The starting design is a 73-residue helical minibinder that sets its first two helices, and the loop between them, against a bacterial oxalate-binding protein.

Target sequence: MKEGTGMVVRSSEITPERISNMRGGKGEVEMAHLLSKEAMHNKARLFARMKLPPGSSVGLHKHEGEFEIYYILLGEGVFHDNGKDVPIKAGDVCFTDSGESHSIENTGNTDLEFLAVIILL

Starting binder sequence: QTVAEIIVLDYIDEGANKLERSDMSETEANRIEMQMRALGEKLLAQGKSVAEVEAEVEALYERKYAEFLKRKQ

Predicted complex (target, then binder):
């Protein structure tokens, strides 16, 4: 179904994937792809909504030739970057540049939800 | 973490990022990454050199990616 009337992706059309031990992290997280790589003209490889239940994490991993942004929608947790653990909450932005490693953990008692965007260099 | 461990993990992360850039589902890419991490850990614990570990992880990556391509057809 192709529409020329603007690009609205309905929430009912978005199906999350459940990922166990993502990037070596703890527990099971949800990833919902909001747009395809093709729709982003292969300038980005990820635009997703993440949901991390309490105690879950996306494990420490390195980006190369790309950078990643998280925008925190709900909840709280800890973002690890360059050897530092930084508390984060709704409204915060996390940035990891090419050549850097990061992880994120839900240390709270409610779901941690954020948007994740990976831009290719 | 040792220097060898860091280098191997960085190599695995590159492979994982490539899998995620492909048409592979997130679930399948993650499963292959966990296999690469397990292999890397095992070989380092056995005293293999970084070069030996990277070669074996690459071979695993290539096998899994080839299997994926065949299933797409």
């Amino acid at each position: 179904m192709k529409e020329g009337t603007g690009m609205v992706v309905r929430s009912s059309e978005i199906t999350p994937e459940r990922i166990s031990n993502m990037r070596g992290g703890k527990g099971e997280v949800e990833m919902a792809h909001l747009l395809s790589k093709e729709a982003m003209h292969n300038k980005a490889r990820l635009f997703a909504r993440m949901k991390l239940p309490p105690g879950s994490s996306v494990g420490l991993h390195k980006h190369e030739g790309e950078f990643e942004i998280y925008y925190i929608l709900l909840g709280e947790g800890v973002f690890h970057d360059n050897g530092k653990d930084v508390p984060i909450k709704a409204g915060d932005v996390c940035f990891t540049d090419s050549g850097e490693s990061h992880s994120i953990e839900n240390t709270g008692n409610t779901d941690l939800e954020f948007l994740a965007v990976i831009i290719l260099l | 973490q040792t220097v060898a461990e860091i280098i191997v993990l960085d190599y695995i992360d590159e492979g994982a990022n490539k899998l995620e850039r492909s048409d592979m589902s997130e679930t399948e890419a993650n499963r292959i990454e966990m296999q690469m991490r397990a292999l890397g850990e095992k070989l380092l614990a056995q005293g293999k050199s970084v070069a030996e570990v990277e070669a074996e992880v690459e071979a695993l990556y290539e096998r899994k990616y080839a299997e994926f391509l065949k299933r797409k057809q």

Helix 1 presents D10, D13, N17 and E20 to the target's basic residues K62, R23 and R45. On helix 2, E26 and N30 lie against target strands around I19, while E33, M34 and R37 meet the loop carrying target R23. All structures here are computed, and each effect rests on a model's assessment of the interface, not on a measurement.

The first mutant of the binder combines N30→S and E33→H, and predicted binding is greatly reduced. N30 rests on target I19 and hydrogen-bonds to the backbone of target S20, while E33 forms a salt bridge with target R23. Serine has less reach and histidine lacks the negative charge, which may be why the model finds no reliable placement.

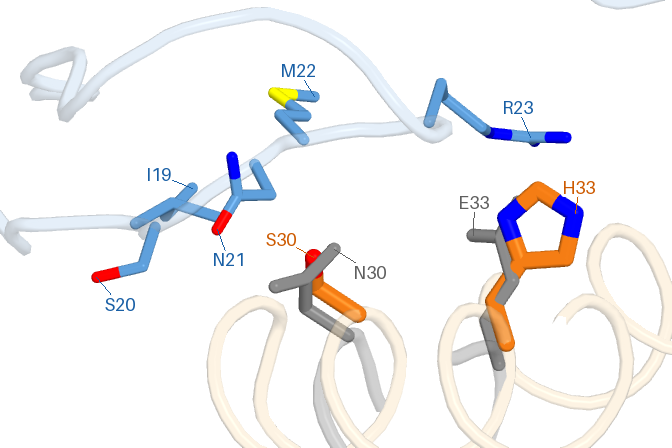
N30→S and E33→H beside target I19, S20 and R23, with old side chains gray, new ones orange and target residues blue. Dashes in these pictures mark polar contacts in a single prediction; the text counts only contacts that most of the models share.

Pairing N17→T with E26→K is predicted to diminish binding sharply. Binder N17 hydrogen-bonds to target R23, R45 and the K62 backbone, a span that threonine may be unable to cover. Lysine reverses the charge where binder E26 lies on target I19 and M31. The mutant's position is too uncertain to assign new contacts.

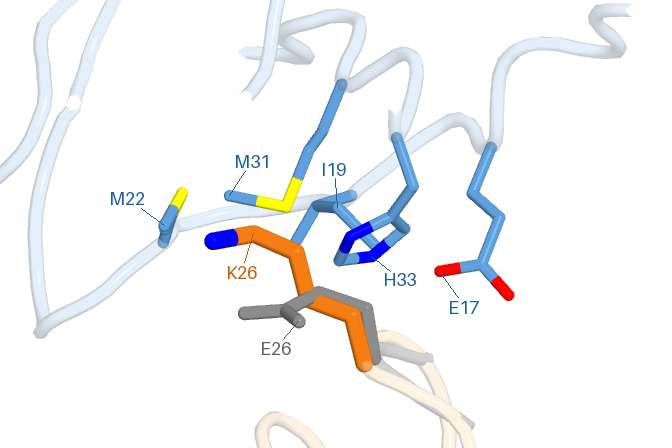
E26→K overlaid on the earlier pose, near target E17, I19 and M31.

With D10→K and E33→S, the binder comes out far behind in the prediction. The original acids pair with target K62 and R23, respectively, whereas neither replacement keeps a steady contact. Lost charge complementarity is a likely cause.

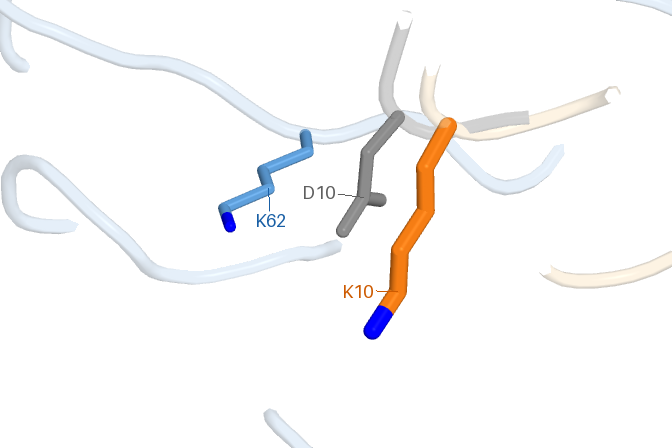
D10→K beside target K62.

E20→L, N30→K and E33→D together are expected to reduce affinity greatly. Leucine cannot make the salt bridges of binder E20 to target R23 and R45, lysine adds positive charge near this basic patch, and aspartate shortens another partner of target R23. No dependable bound structure emerges.

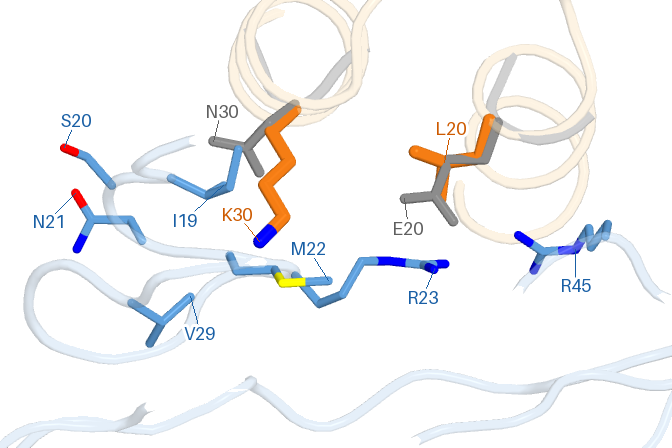
N30→K and E20→L overlaid on the earlier pose, with target I19, R23 and R45.

The combination of R21→N and M34→L is predicted to boost binding. Binder R21 pairs with target E66 and bonds to the target E64 backbone, but lies near the like charge of target R45. Asparagine gives up both the attractions and the repulsion, stays against R45, and makes a backbone hydrogen bond to target K37. Leucine touches target N21, and binder R37 takes over methionine's packing on target R23 and G24. Either substitution could be responsible, and both are carried forward in the best design so far.

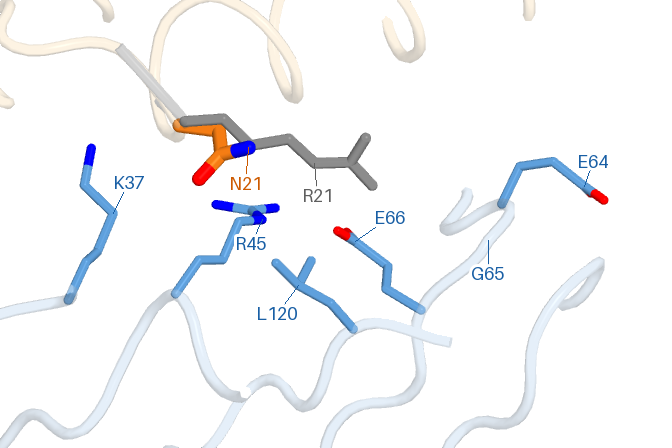
R21→N among target K37, R45, E64 and E66.

On this new background, E26→D, E33→Q and L34→F leave predicted binding much reduced. Aspartate keeps most of glutamate's contacts but brings its charge close to target E17. Glutamine still lies along target R23, without the salt bridge, and phenylalanine loses leucine's contact with target N21.

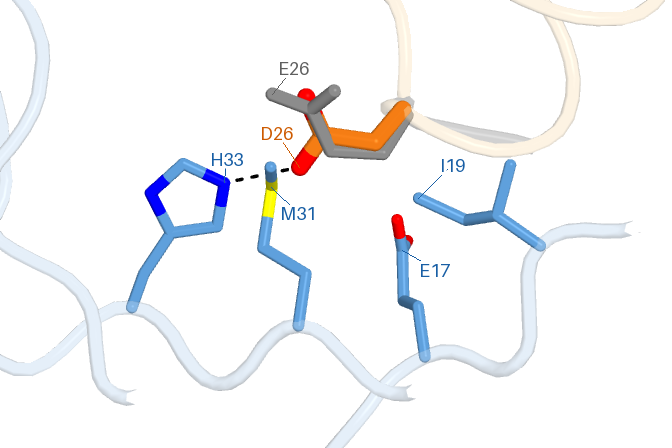
E26→D with target E17, I19, M31 and H33.

A mutant carrying N21→E and T27→N falls far behind in the prediction. Glutamate gains a salt bridge to target K37 but approaches the negative target E66. At binder position 27, a backbone hydrogen bond to target E17 gives way to a bond with the target R18 backbone. The new attractions apparently fail to cover the costs.

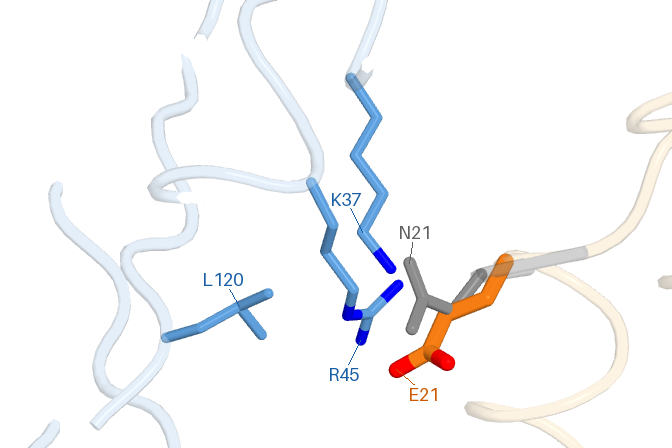
N21→E near target K37, R45 and L120.

Substituting E20→Q, E33→M and L34→A is expected to reduce affinity severely. Both acids form salt bridges with target R23, and both become neutral, while alanine trims the side chain that touches target N21. The model cannot place this binder with confidence.

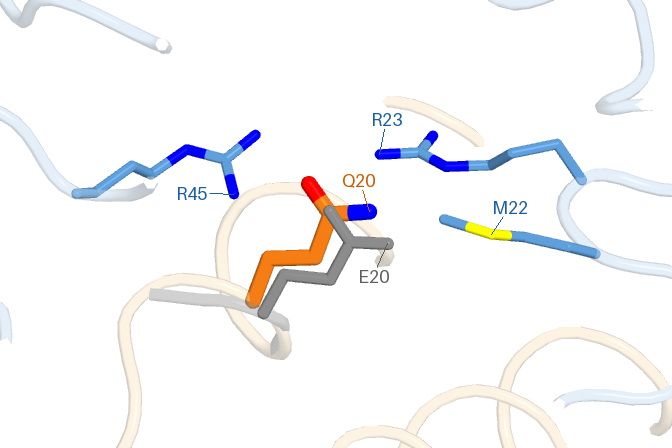
E20→Q overlaid on the earlier pose, beside target M22, R23 and R45.

For S25→R, N30→W and R37→W, predicted binding is greatly reduced. Binder S25 only grazes target E17, but N30 and R37 hydrogen-bond to the target backbone at S20 and R23. Tryptophans may be too bulky for such close approaches, although no trustworthy pose is available to show it.

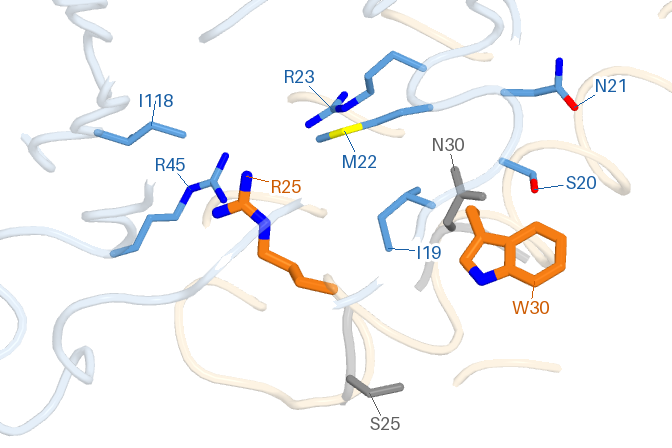
N30→W and S25→R overlaid on the earlier pose, with target I19, S20, R23 and R45.

T27→N with N30→L also comes out far behind in the prediction. The original residues bond to target E17 and S20, respectively, and the mutant has no well-defined placement. Leucine is close to asparagine in size but its side chain cannot hydrogen-bond, suggesting a need for the amide at position 30, though T27→N may contribute.

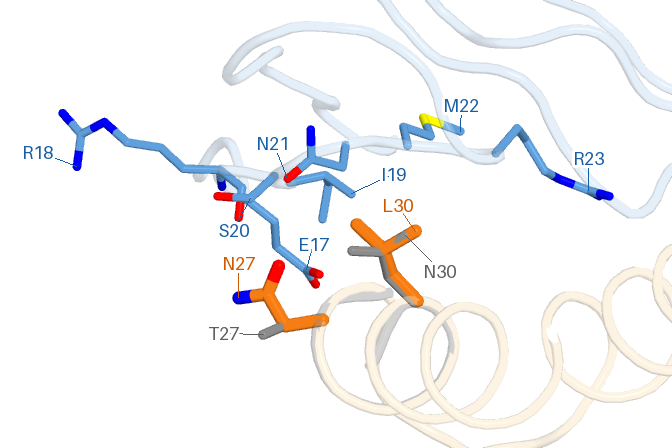
N30→L and T27→N overlaid on the earlier pose, along target E17 to R23.

D13→Q and E20→Y are predicted to diminish binding. Glutamine keeps the contacts with target H61 and the K62 backbone, and tyrosine leans on target R23. However, the salt bridges from both positions disappear, as does that between binder D10 and target K62. A new one from binder E26 to target R45 seems insufficient compensation.

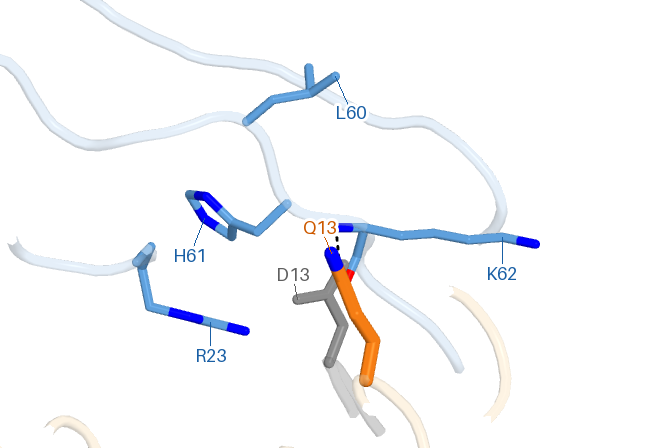
D13→Q beside target R23, H61 and K62.

Introducing D13→Y and R37→Y is expected to reduce affinity by a wide margin. Binder D13 engages the charge of target R23 and binder R37 its backbone, so the rings may disturb both ways of holding that residue. The resulting pose is unreliable.

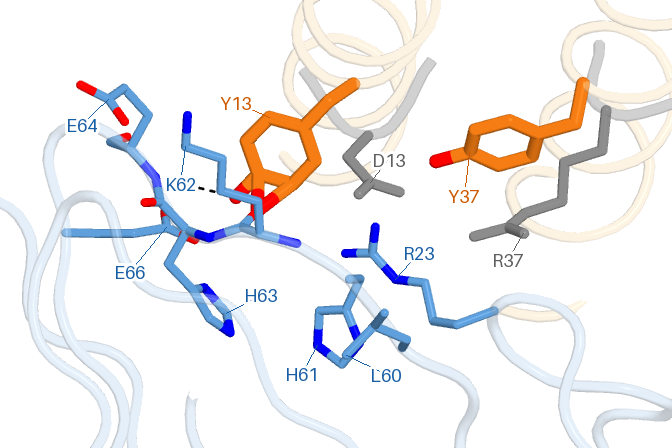
D13→Y and R37→Y with target R23 and L60 to E64.

The mutant with E20→D, N21→V and E33→F lands far behind in the prediction. One acidic partner of target R23 is shortened and another removed, while valine, a modest helix former, replaces the asparagine against target R45. Without a credible pose, these possible causes remain conjecture.

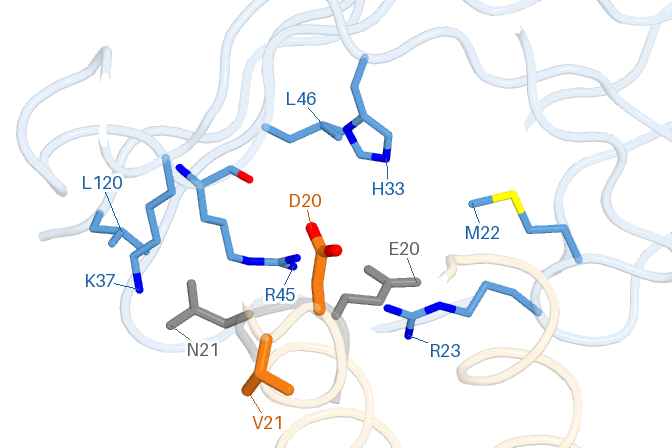
E20→D and N21→V near target R23, K37 and R45.

With D13→N, N21→R and E58→R, predicted binding is reduced. Asparagine holds target R23 by a hydrogen bond in place of a salt bridge, a plausible cost. Binder R21 regains its links to target E64 and E66, and position 58, on helix 3, has no steady target contact before or after. Helix 2 also loses its backbone hydrogen bonds to target E17.

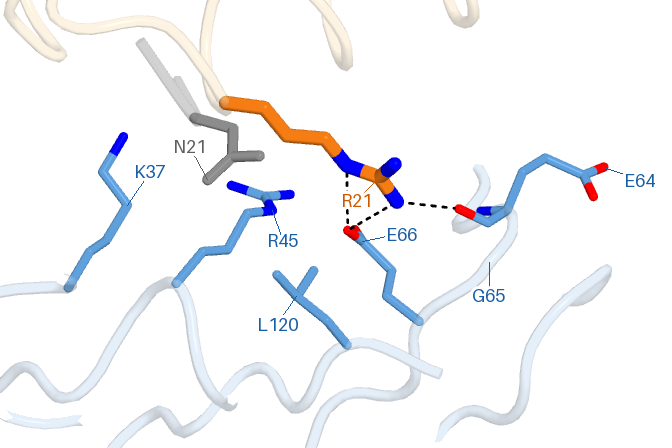
N21→R among target K37, R45, E64 and E66.

D10→Q, N30→S and L34→A are together expected to reduce affinity steeply. Glutamine lacks the charge that pairs binder D10 with target K62. The other two substitutions shrink the side chains that meet target I19, S20 and N21. Both helices may therefore lose some grip, and the model settles on no clear arrangement.

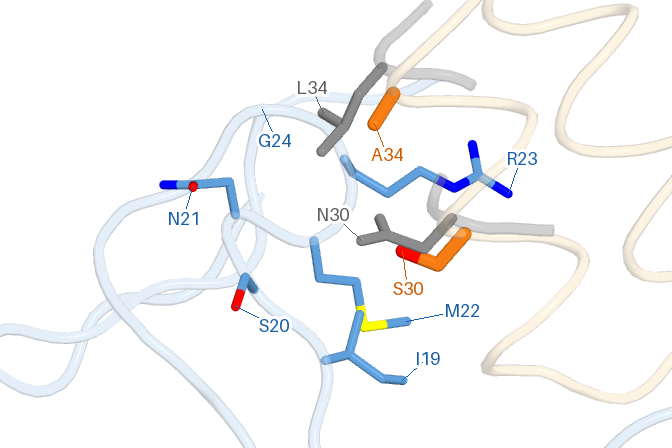
N30→S and L34→A along target I19 to G24.

Combining N21→R, E26→Y and T27→S is predicted to boost binding greatly. Tyrosine retains glutamate's packing on target M31 and H33, extends it to target L46, and hydrogen-bonds to target R45 and its backbone. A ring with a polar tip appears well suited to this partly nonpolar strand surface. Serine preserves the backbone bond to target E17, arginine again pairs with target E66, and binder N30 gains contacts with target N21 and M22. Tyrosine's contribution is not isolated, and all three substitutions pass into the best design so far.

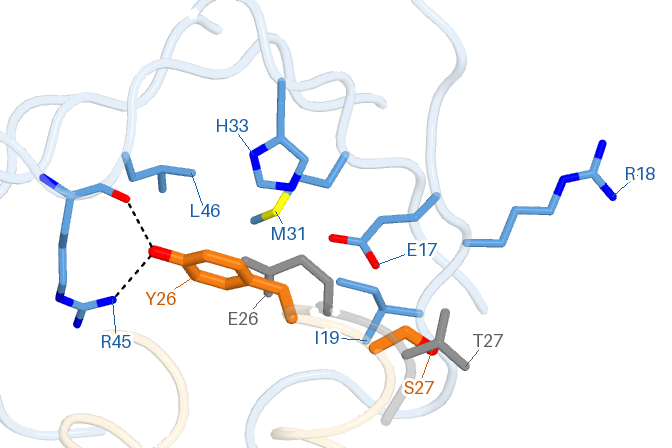
E26→Y and T27→S with target E17, M31, H33, R45 and L46.

When this design receives E20→Y, Y26→N and E33→Y, it comes out far behind in the prediction. The two new tyrosines rest against target R23 but forfeit the glutamates' salt bridges. Asparagine at position 26 still reaches target M31 and H33, yet loses the ring's contacts with target R45 and L46. The loss of charge, of packing or of both could account for the drop.

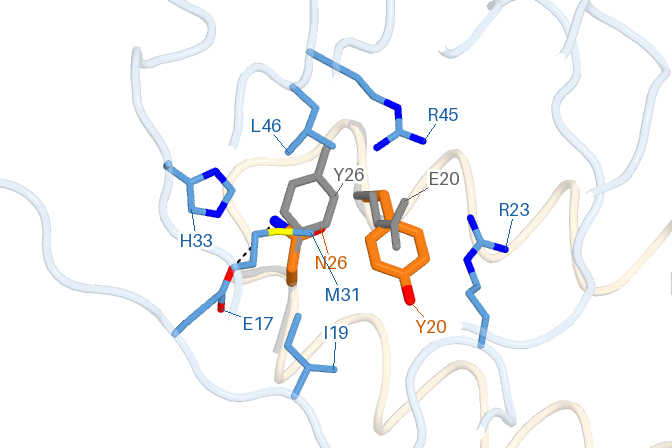
Y26→N and E20→Y near target R23, M31, H33, R45 and L46.

V3→L with K64→L leaves predicted binding essentially unchanged. These binder positions, on helices 1 and 3, make no lasting contact with the target in either form. Binder N30 loses its contacts with target N21 and M22 at no evident cost. Neither substitution is kept.

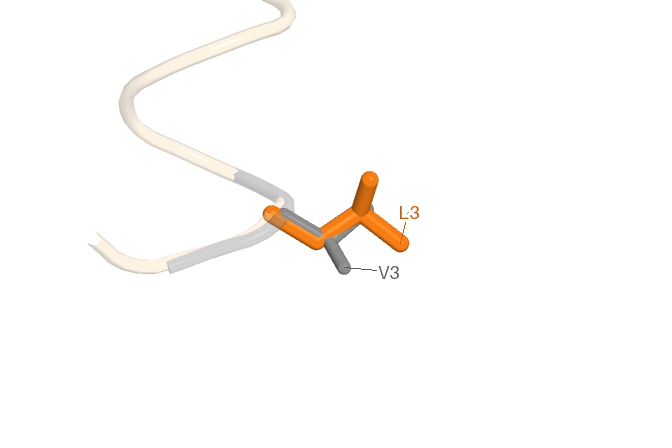
V3→L on the binder, with no target residue near enough to be drawn.

The pair A16→G and S25→K is predicted to diminish binding drastically. Binder A16 only brushes target R23, and S25 scarcely meets target E17, so the old contacts do not explain the result, and the mutant has no reliable pose. Glycine may destabilize helix 1 among the residues that hold target R23, or lysine may disturb the binder's loop.

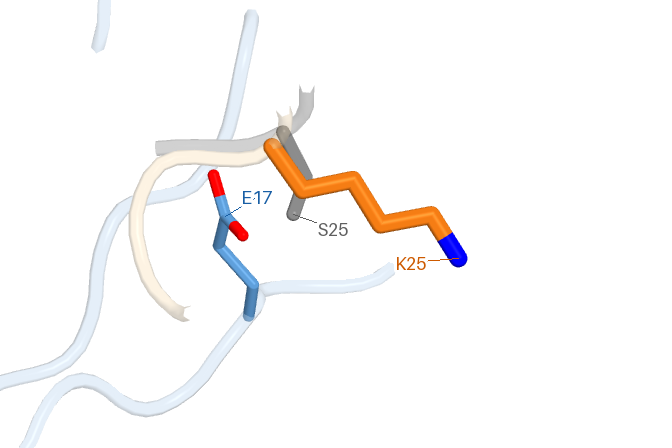
S25→K overlaid on the earlier pose, near target E17.

The best design overall carries E26→Y, T27→S and M34→L, with position 21 back at its original arginine. It comes out far ahead of the starting design in the prediction, and its interface is modelled with confidence.

Final binder sequence: QTVAEIIVLDYIDEGANKLERSDMSYSEANRIELQMRALGEKLLAQGKSVAEVEAEVEALYERKYAEFLKRKQ

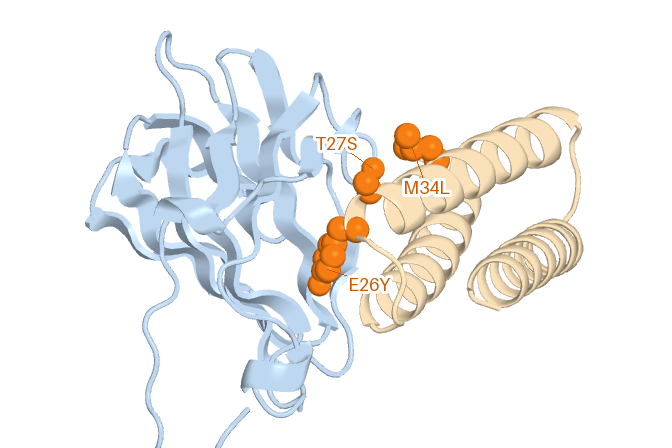
The whole final complex, with the target pale blue, the binder pale orange and the side chains that differ from the start as orange spheres.

The predictions favor a binder that surrounds target R23 with acidic and polar groups: aspartate at 13, asparagine at 17, and glutamates at 20 and 33. Binder E20 also pairs with target R45, and binder D10 with target K62. On helix 2, the favored combination has tyrosine at 26 across target M31, H33 and L46, a small serine at 27 beside target E17, and leucine at 34 against target N21. Binder N30 and R37 hydrogen-bond to the target backbone. Position 21 accommodates asparagine or arginine, the latter reaching target E66.

The predictions argue against neutralizing, reversing or shortening the acids that face target R23 and K62, replacing the amide at 30, putting an aromatic ring at 37, or placing an acid at 21. Glycine within helix 1 and basic residues at 25 are also suspect. Because every mutant changes several residues, these preferences are firmer for the combinations than for any single side chain.